The target is a hemerythrin domain-containing protein from a Tissierellia bacterium: MNISNLTRQHEEIRACMDNVLNYISKNNLADSAADIAKELNMLAGKLKIHLISENDFLYPDLLKSSNLKVKELAEAYMDEMTSIGDKFMKYKDNYNTKTKIESNVDAFIRDTKETFQLLEVRLNKEDKELYPKL

The starting design is a two-helix minibinder of 69 residues: MDDDDDDEEELEIIYKKAMEMIIKELNKKASSSSKSDDDSEVINEEIDGLKDYADLELKMLLKELKKRK

Backbone model:
Amino acid sequence: MNISNLTRQHEEIRACMDNVLNYISKNNLADSAADIAKELNMLAGKLKIHLISENDFLYPDLLKSSNLKVKELAEAYMDEMTSIGDKFMKYKDNYNTKTKIESNVDAFIRDTKETFQLLEVRLNKEDKELYPKL
Amino acid sequence: MDDDDDDEEELEIIYKKAMEMIIKELNKKASSSSKSDDDSEVINEEIDGLKDYADLELKMLLKELKKRK
């Protein structure tokens, strides 16, 4: 698995999150809710790619690593990413249409900030702590 | 280094598995008694997310292949 491809996957996921946060910052949700829902669904597709890339092609090799720190990080990150992925998919299902977003805008904004922070922190752990050791 | 050939195969396998996951979502929703037009639109938009990502990965692969020529 090429690490630069994984870094590209991180940037694509971040781009989707940035687009959603930009729509929210414009305070224009009535006009943007359909576009936001589309971004969330596209992000779900990109996250599926990323989860498969890591869980099927990266982490299995790292779990066999003779570098004990790499092996420890891989074990911790694999379980953590699965949990964060499941949380994102549930969040996405709650808000992945215009109607769902508009039915509770305050909950949408709060849940978005919470969920995106979890994902961003996790991507940063890989970028800063795991990937440089590979 | 021959890792690029493995990466090309891996990208194709990854894309196919992601498509299978999305198709499972569609089939799960179709087997329930509550099917909606929103569900179809959601699945199409998830597939669009795969296409944008796969297109980027294809472009990176083509760029790498040009370096070898």

The site is mostly helical. The target offers hydrophobic side chains at I49, I52 and F57, small residues at A44 and G45, and many polar or charged groups, including Q9, N41, K48, D61 and K92. A target loop contributes N96 and T97.

All structures and binding outcomes here come from computation, not from experiments. Each mutant is made from the best design so far, called the parent, and compared with it. The starting design has no reliably predicted position on the target.

## Mutant 1: Y15E, E25L, L56Q

With Y15E, E25L and L56Q, computed binding stays about level. The binder's first helix loses a ring and has an acid relocated, while its second trades a leucine for an amide. Neither design docks convincingly, so there are no contacts to compare, and the parent stays.

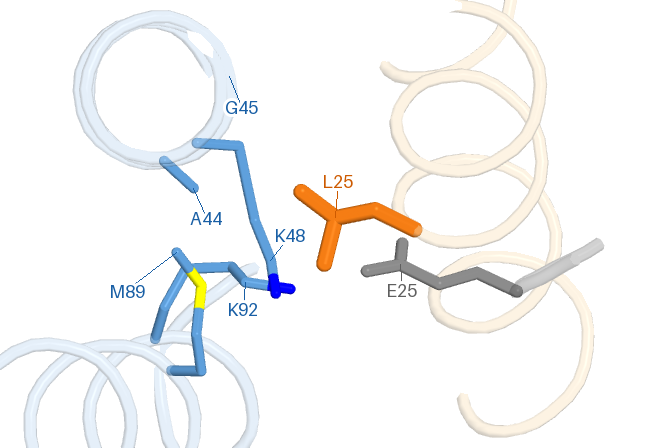
E25L near target A44, G45, K48 and K92, with the old side chain in gray, the new one in orange and target residues in blue. Throughout, dashed lines are the polar contacts of just the one model drawn; the text follows the consensus of the predictions, so the two can differ.

## Mutant 2: E10M, Y53R, M60W

Computed binding goes down with E10M, Y53R and M60W. Together they make the binder less negative and move aromatic bulk along its second helix. Without a dependable pose the cause is unclear, and the changes are dropped.

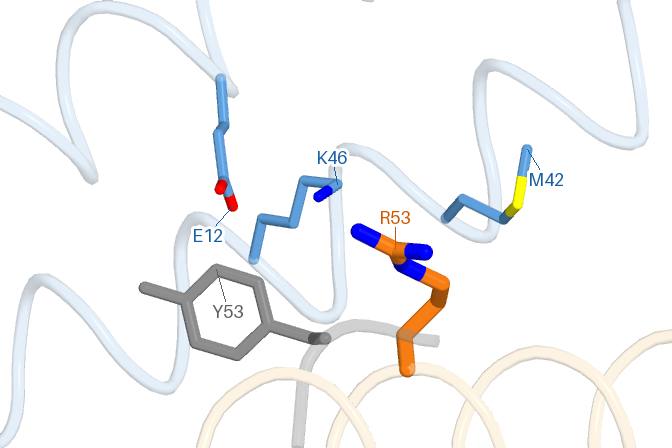
Y53R beside target E12, M42 and K46.

## Mutant 3: E46L, Y53M

E46L and Y53M send computed binding down. An acid and an aromatic residue on the second helix both become nonpolar chains, but the binder still finds no definite place to sit. The starting design remains the parent.

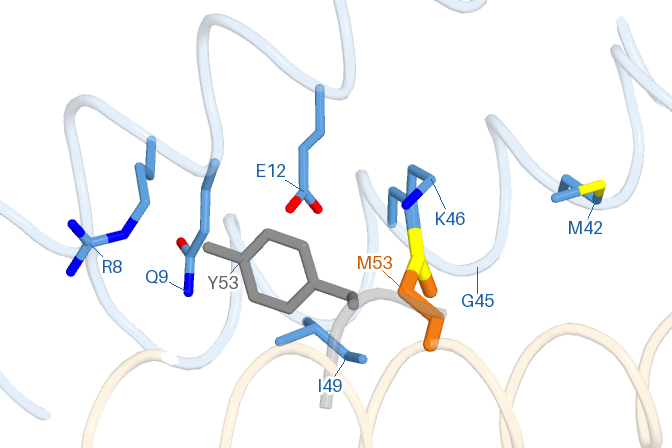
Y53M among target Q9, E12, K46 and I49.

## Mutant 4: E46Y, L50V

When E46Y is paired with L50V, computed binding goes down. A ring replaces a charge, and a hydrophobic side chain one turn away gets shorter. The placement is too uncertain to blame either change, and neither is kept.

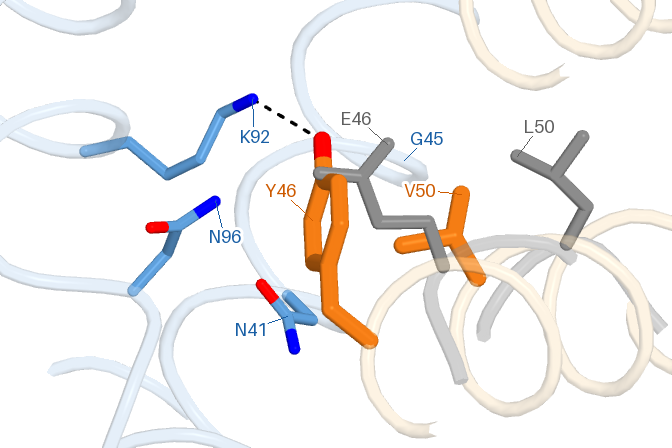
E46Y and L50V with target N41, G45, K92 and N96.

## Mutant 5: D7Q, D52H

D7Q and D52H lower computed binding. Each removes a negative charge from a very acidic binder, yet no trustworthy interface emerges to explain the result. The parent is unchanged.

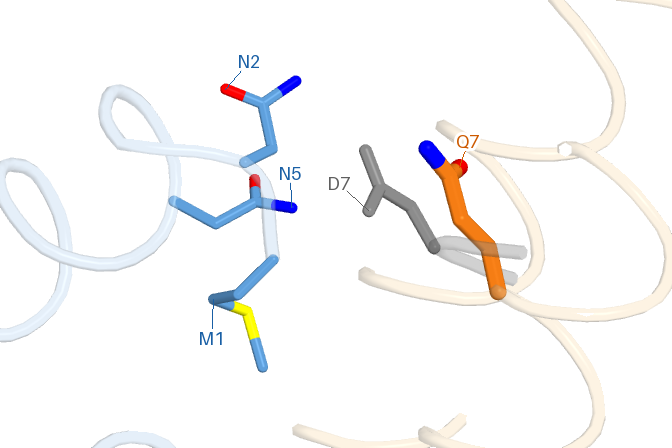
D7Q near target M1, N2 and N5.

## Mutant 6: G49V, Y53H

With G49V and Y53H, computed binding goes down. Valine adds bulk where the binder had no side chain, and histidine offers a smaller, more polar ring than tyrosine. Docking remains unresolved, and the pair is set aside.

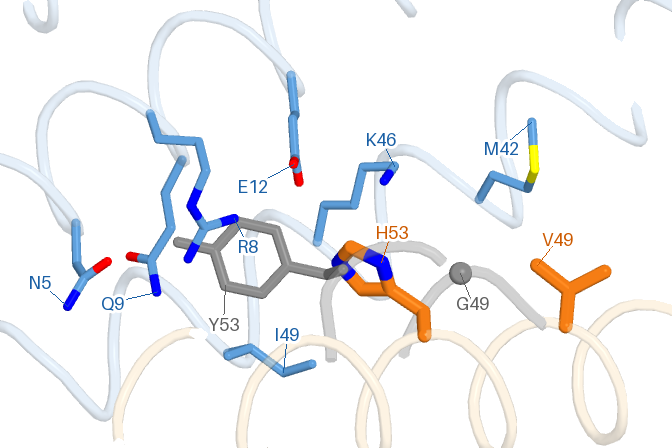
Y53H and G49V with target Q9, E12, M42, K46 and I49.

## Mutant 7: D38E, Y53F

Computed binding goes up sharply with D38E and Y53F, and the binder now takes a well-defined pose. Its F53 nestles against target I13 and I49, along with Q9, E12 and K46. Farther along the same helix, binder E38 rests on target T97 and hydrogen-bonds to T99.

Phenylalanine is tyrosine without the hydroxyl, so it may be easier to bury among isoleucines and the carbon stems of polar side chains. Glutamate reaches one carbon farther than aspartate, which may help it meet the threonines. Either change or both could be responsible, and this mutant becomes the parent.

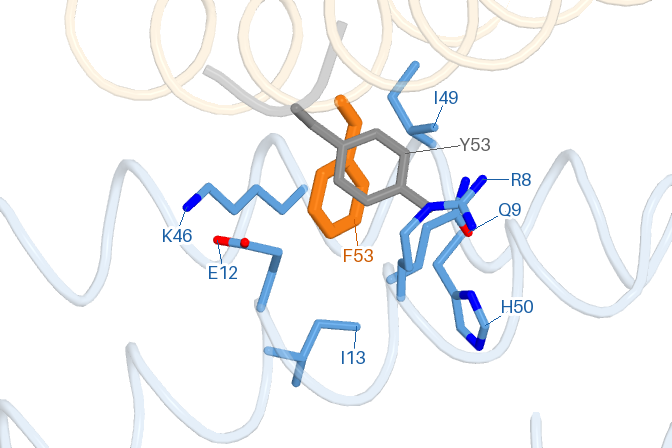
Y53F among target Q9, E12, I13, K46 and I49.

## Mutant 8: K17M, K29S

K17M and K29S bring computed binding down. In the parent, binder K17 lies against target I52 and forms a salt bridge with target D56. Methionine cannot pair with an acid and keeps no lasting contact. Binder S29 only grazes target K92, where the lysine had no stable partner. The lost bridge is a plausible cost, though the whole pose also changes. Both lysines stay.

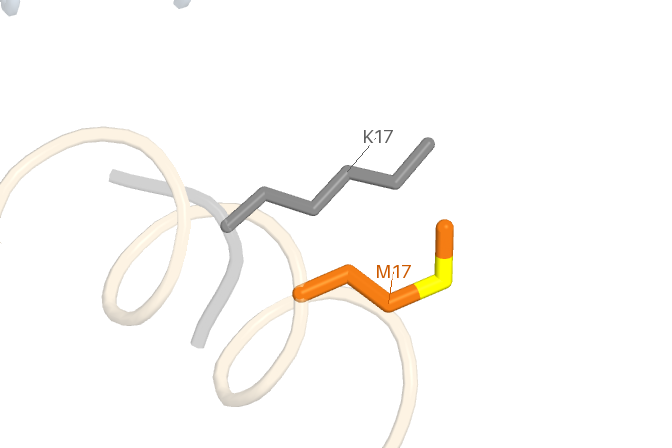
K17M, with no target residue close enough to be drawn.

## Mutant 9: I14M, E25I

With I14M and E25I, computed binding falls steeply. Binder I14 sits against target I52, S53 and F57 in the parent, while binder E25 just brushes target K48. The mutant has no reliable pose and is discarded. Flexible methionine may fit that hydrophobic patch less well than branched isoleucine, but the two changes cannot be separated.

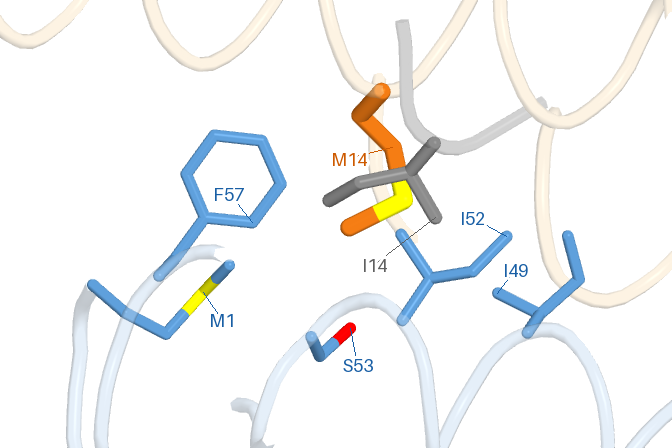
I14M beside target I49, I52, S53 and F57.

## Mutant 10: E10R, E38H

Computed binding goes down with E10R and E38H. Binder R10 only skims target F57, which the glutamate leaned on. Binder H38 keeps the contact with target T97 but hydrogen-bonds to target N41 instead of T99.

The pose shifts too. Binder E57 gains a salt bridge with target R8, while binder I14, K17 and M21 lose their packing against target S53, I52 and K48, respectively. That loosening of the first helix may outweigh the gain, and the parent stands.

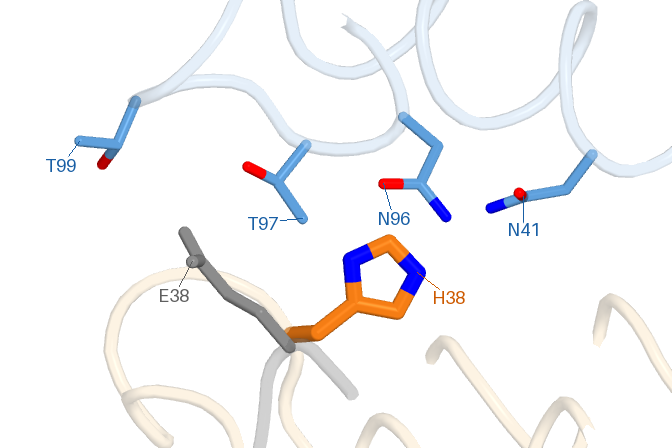
E38H near target N41, N96, T97 and T99.

## Mutant 11: S33V, M60I

S33V and M60I drive computed binding far down. In the parent, binder S33 is a loop residue with no lasting target contact, and binder M60 touches target N5. The mutant no longer docks with any certainty and is dropped. Isoleucine may lack methionine's reach, or valine may restrict the loop between the helices.

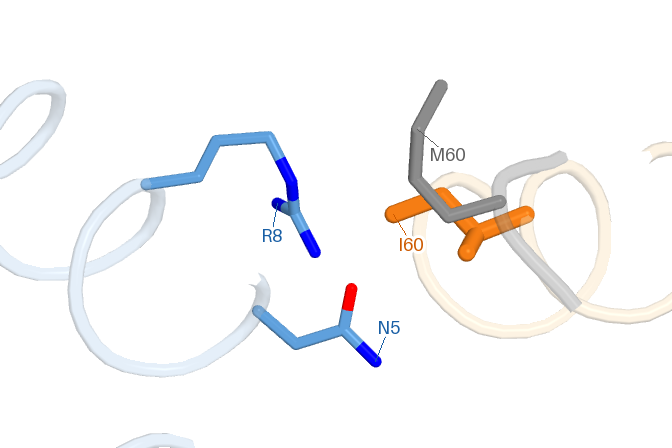
M60I beside target N5 and R8.

## Mutant 12: I22V, E25F, E57V

After I22V, E25F and E57V, computed binding drops heavily. The parent's I22 has no consistent target partner and its E25 hardly reaches target K48, but its E57 hydrogen-bonds to target Q9. Valine cannot make that bond, which is one possible reason the pose becomes uncertain. None of the changes is retained.

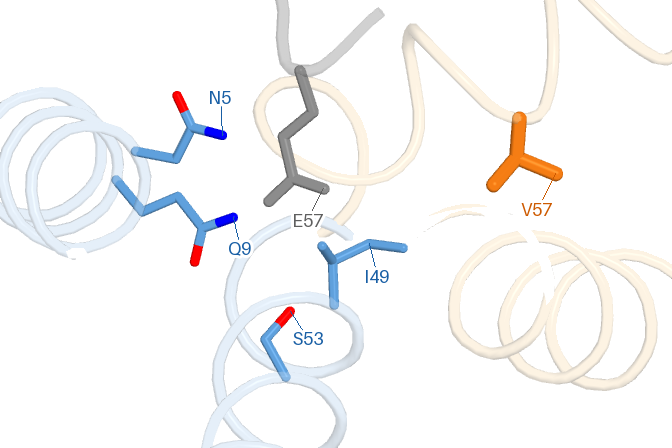
E57V with target N5, Q9, I49 and S53.

## Mutant 13: V42M, E45Q

V42M and E45Q raise computed binding. Binder position 42 trades contacts with target N41 and N96 for one with T97. Binder Q45 keeps the glutamate's contact with target K38 and its hydrogen bond to target N41, and now also packs against that asparagine.

An amide can both donate and accept hydrogen bonds, which may suit an asparagine partner, although the methionine could also contribute. Both changes pass into the new parent.

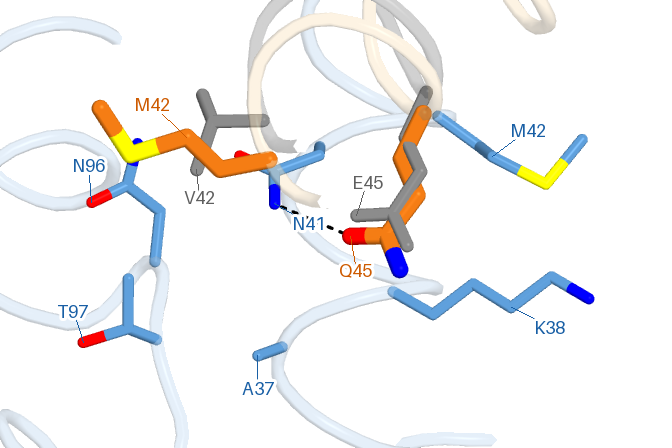
E45Q and V42M with target K38, N41, N96 and T97.

## Mutant 14: F53L, E57N

Computed binding goes down steeply with F53L and E57N. The parent's F53 fills the space among target Q9, E12, I13, K46 and I49, and its E57 hydrogen-bonds to target N5 and Q9. Leucine lacks the broad ring and asparagine is shorter than glutamate, so both may fall short of their partners. No clear pose survives, and the parent stays.

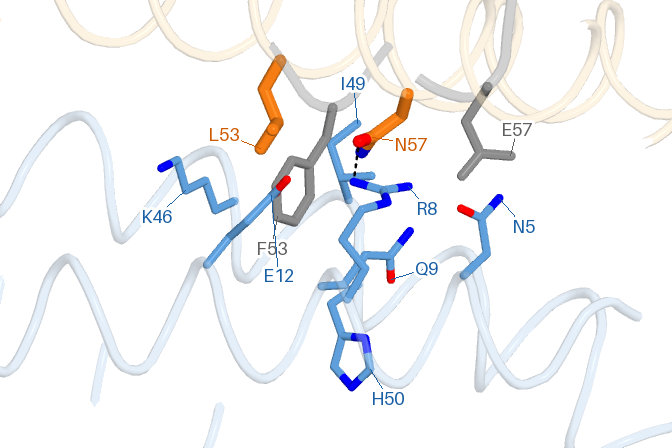
F53L and E57N among target N5, Q9, E12, K46 and I49.

## Mutant 15: L50V, L61I

With L50V and L61I, computed binding goes up. Binder V50 covers target G45 and I49 just as leucine did, and binder position 61 has no steady partner before or after.

The differences appear on the first helix. Binder D7 and L11 move onto target F57 as binder I13 leaves it, and binder I14 loses target S53. Binder D7 also gives up a hydrogen bond to the backbone of target M1 and nears the like-charged target D61. A shorter side chain over the glycine may let the binder settle differently, though nothing isolates that effect. This mutant becomes the parent.

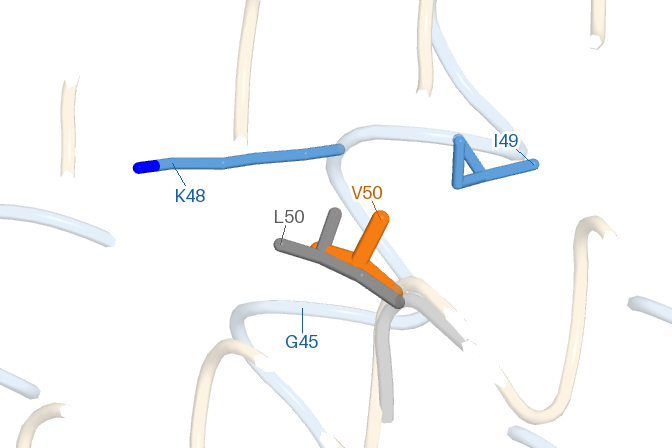
L50V beside target G45, K48 and I49.

## Mutant 16: M19D, V50A

M19D and V50A take computed binding a long way down. Local contacts change little: binder A50 still meets target G45 and I49, and binder position 19 still grazes target I49. Elsewhere, binder D7 and L11 leave target F57, while binder M60 gains target N5. Alanine may be too small to fill the space, and aspartate is a poorer helix former than methionine. Neither is kept.

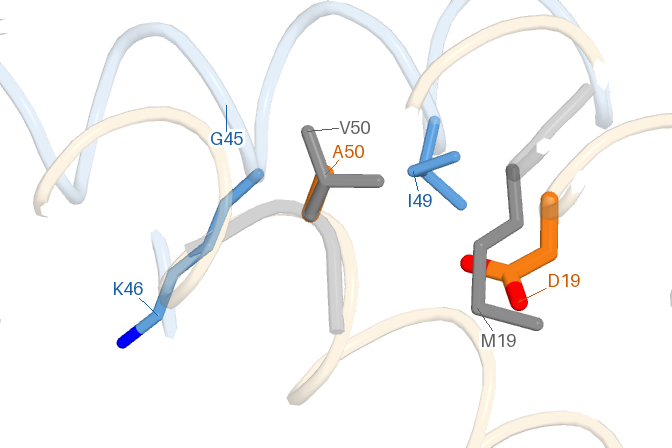
V50A and M19D with target G45, K46 and I49.

## Mutant 17: Y15R, E38L, Q45E

Computed binding plunges with Y15R, E38L and Q45E. All three alter hydrogen-bonding residues of the parent. Binder Y15 bonds to target N5, Q9 and S53 while lying against I49 and S53. Binder E38 bonds to the side chain and backbone of target T99, and binder Q45 to target N41.

Leucine cannot form those side-chain bonds, arginine is shaped very differently from tyrosine, and glutamate lacks glutamine's donor group. Any of these might explain why the pose is lost, and the mutant is dropped.

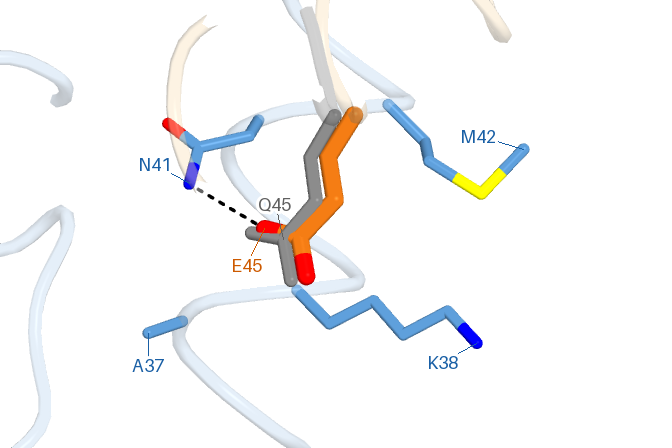
Q45E near target A37, K38, N41 and M42.

## Mutant 18: L26N, E46D, A54L

With L26N, E46D and A54L, computed binding goes down sharply. Binder N26 loses the leucine's faint contact with target K48. Binder D46 keeps the salt bridges to target K48 and K92, but exchanges packing on target A44 for a hydrogen bond to the backbone of target G45. Binder L54 touches target I49, as alanine did.

Meanwhile, binder I13 replaces D7 and L11 on target F57, and binder I14 gains target I49 and I52. A shorter acid or a bulkier leucine may tilt the binder, but the contacts show no clear cause for so large a drop. The parent stays.

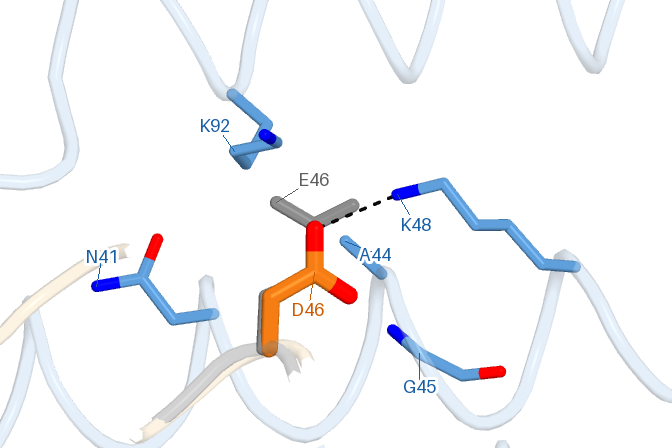
E46D among target A44, G45, K48 and K92.

## Mutant 19: E10R, M42A, A54V

E10R, M42A and A54V push computed binding up. The parent's E10 sits close to target D61, acid against acid. Binder R10 turns that into a salt bridge, keeps the packing on target F57 and hydrogen-bonds to its backbone. Binder A42 only brushes target N41, N96 and T97, binder V54 stays on target I49, and binder Y15 stops packing against target S53.

Charge pairing is an appealing explanation, but E10R also appeared in mutant 10, where computed binding went down and no such bridge formed. Any benefit seems to depend on the rest of the design. All three changes are kept.

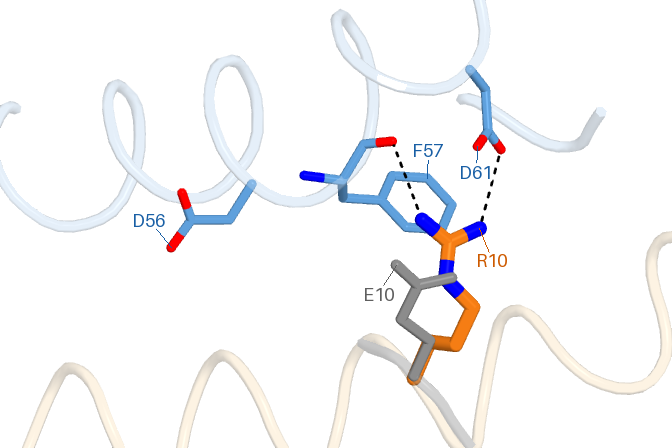
E10R beside target D56, F57 and D61.

## The resulting design

Mutant 19 is the best design overall, with computed binding far above the start and a confidently predicted interface. It carries E10R, D38E, V42A, E45Q, L50V, Y53F, A54V and L61I.

Its sequence is: MDDDDDDEERLEIIYKKAMEMIIKELNKKASSSSKSDEDSEAINQEIDGVKDFVDLELKMILKELKKRK

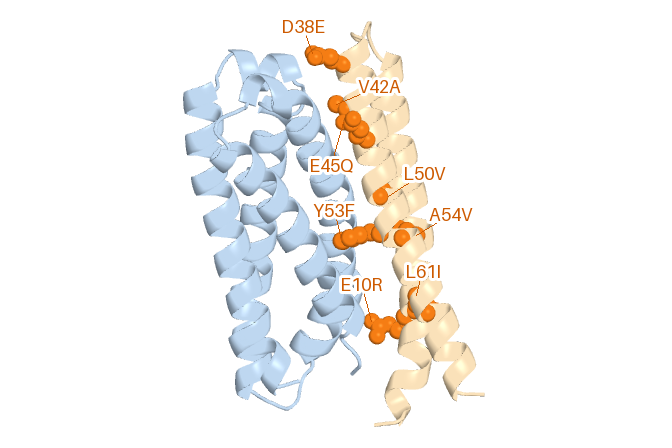
The whole final complex, with the target in pale blue, the binder in pale orange and side chains that differ from the start as orange spheres.

## What this target wants

The predictions favor a closely fitted hydrophobic center on the binder's second helix: phenylalanine at 53 among target Q9, E12, K46 and I49, valine at 50 over target G45 and I49, and valine at 54 against target I49. On the first helix, binder L11 and I14 cover target F57, while binder A18 and I22 meet target I52.

Around this center, the models favor matched polar partners. Binder R10 pairs with target D61, binder E46 with target K48 and K92, and binder E57 with target R8 and Q9. Hydrogen bonds link binder Y15 to target N5, Q9 and S53, binder E38 to target T99, and binder Q45 to target N41. Binder position 42 looks more tolerant, since both methionine and alanine appear in improved mutants.

The predictions argue against nonpolar replacements for binder E38 or E57, and against resizing the center with alanine at 50 or leucine at 53 or 54. Methionine at binder position 14 and arginine at 15 also accompany large losses. Because every mutant combines changes, these preferences are inferences, but together they point to snug nonpolar side chains over target I49 and F57, bordered by polar groups long enough to reach their partners.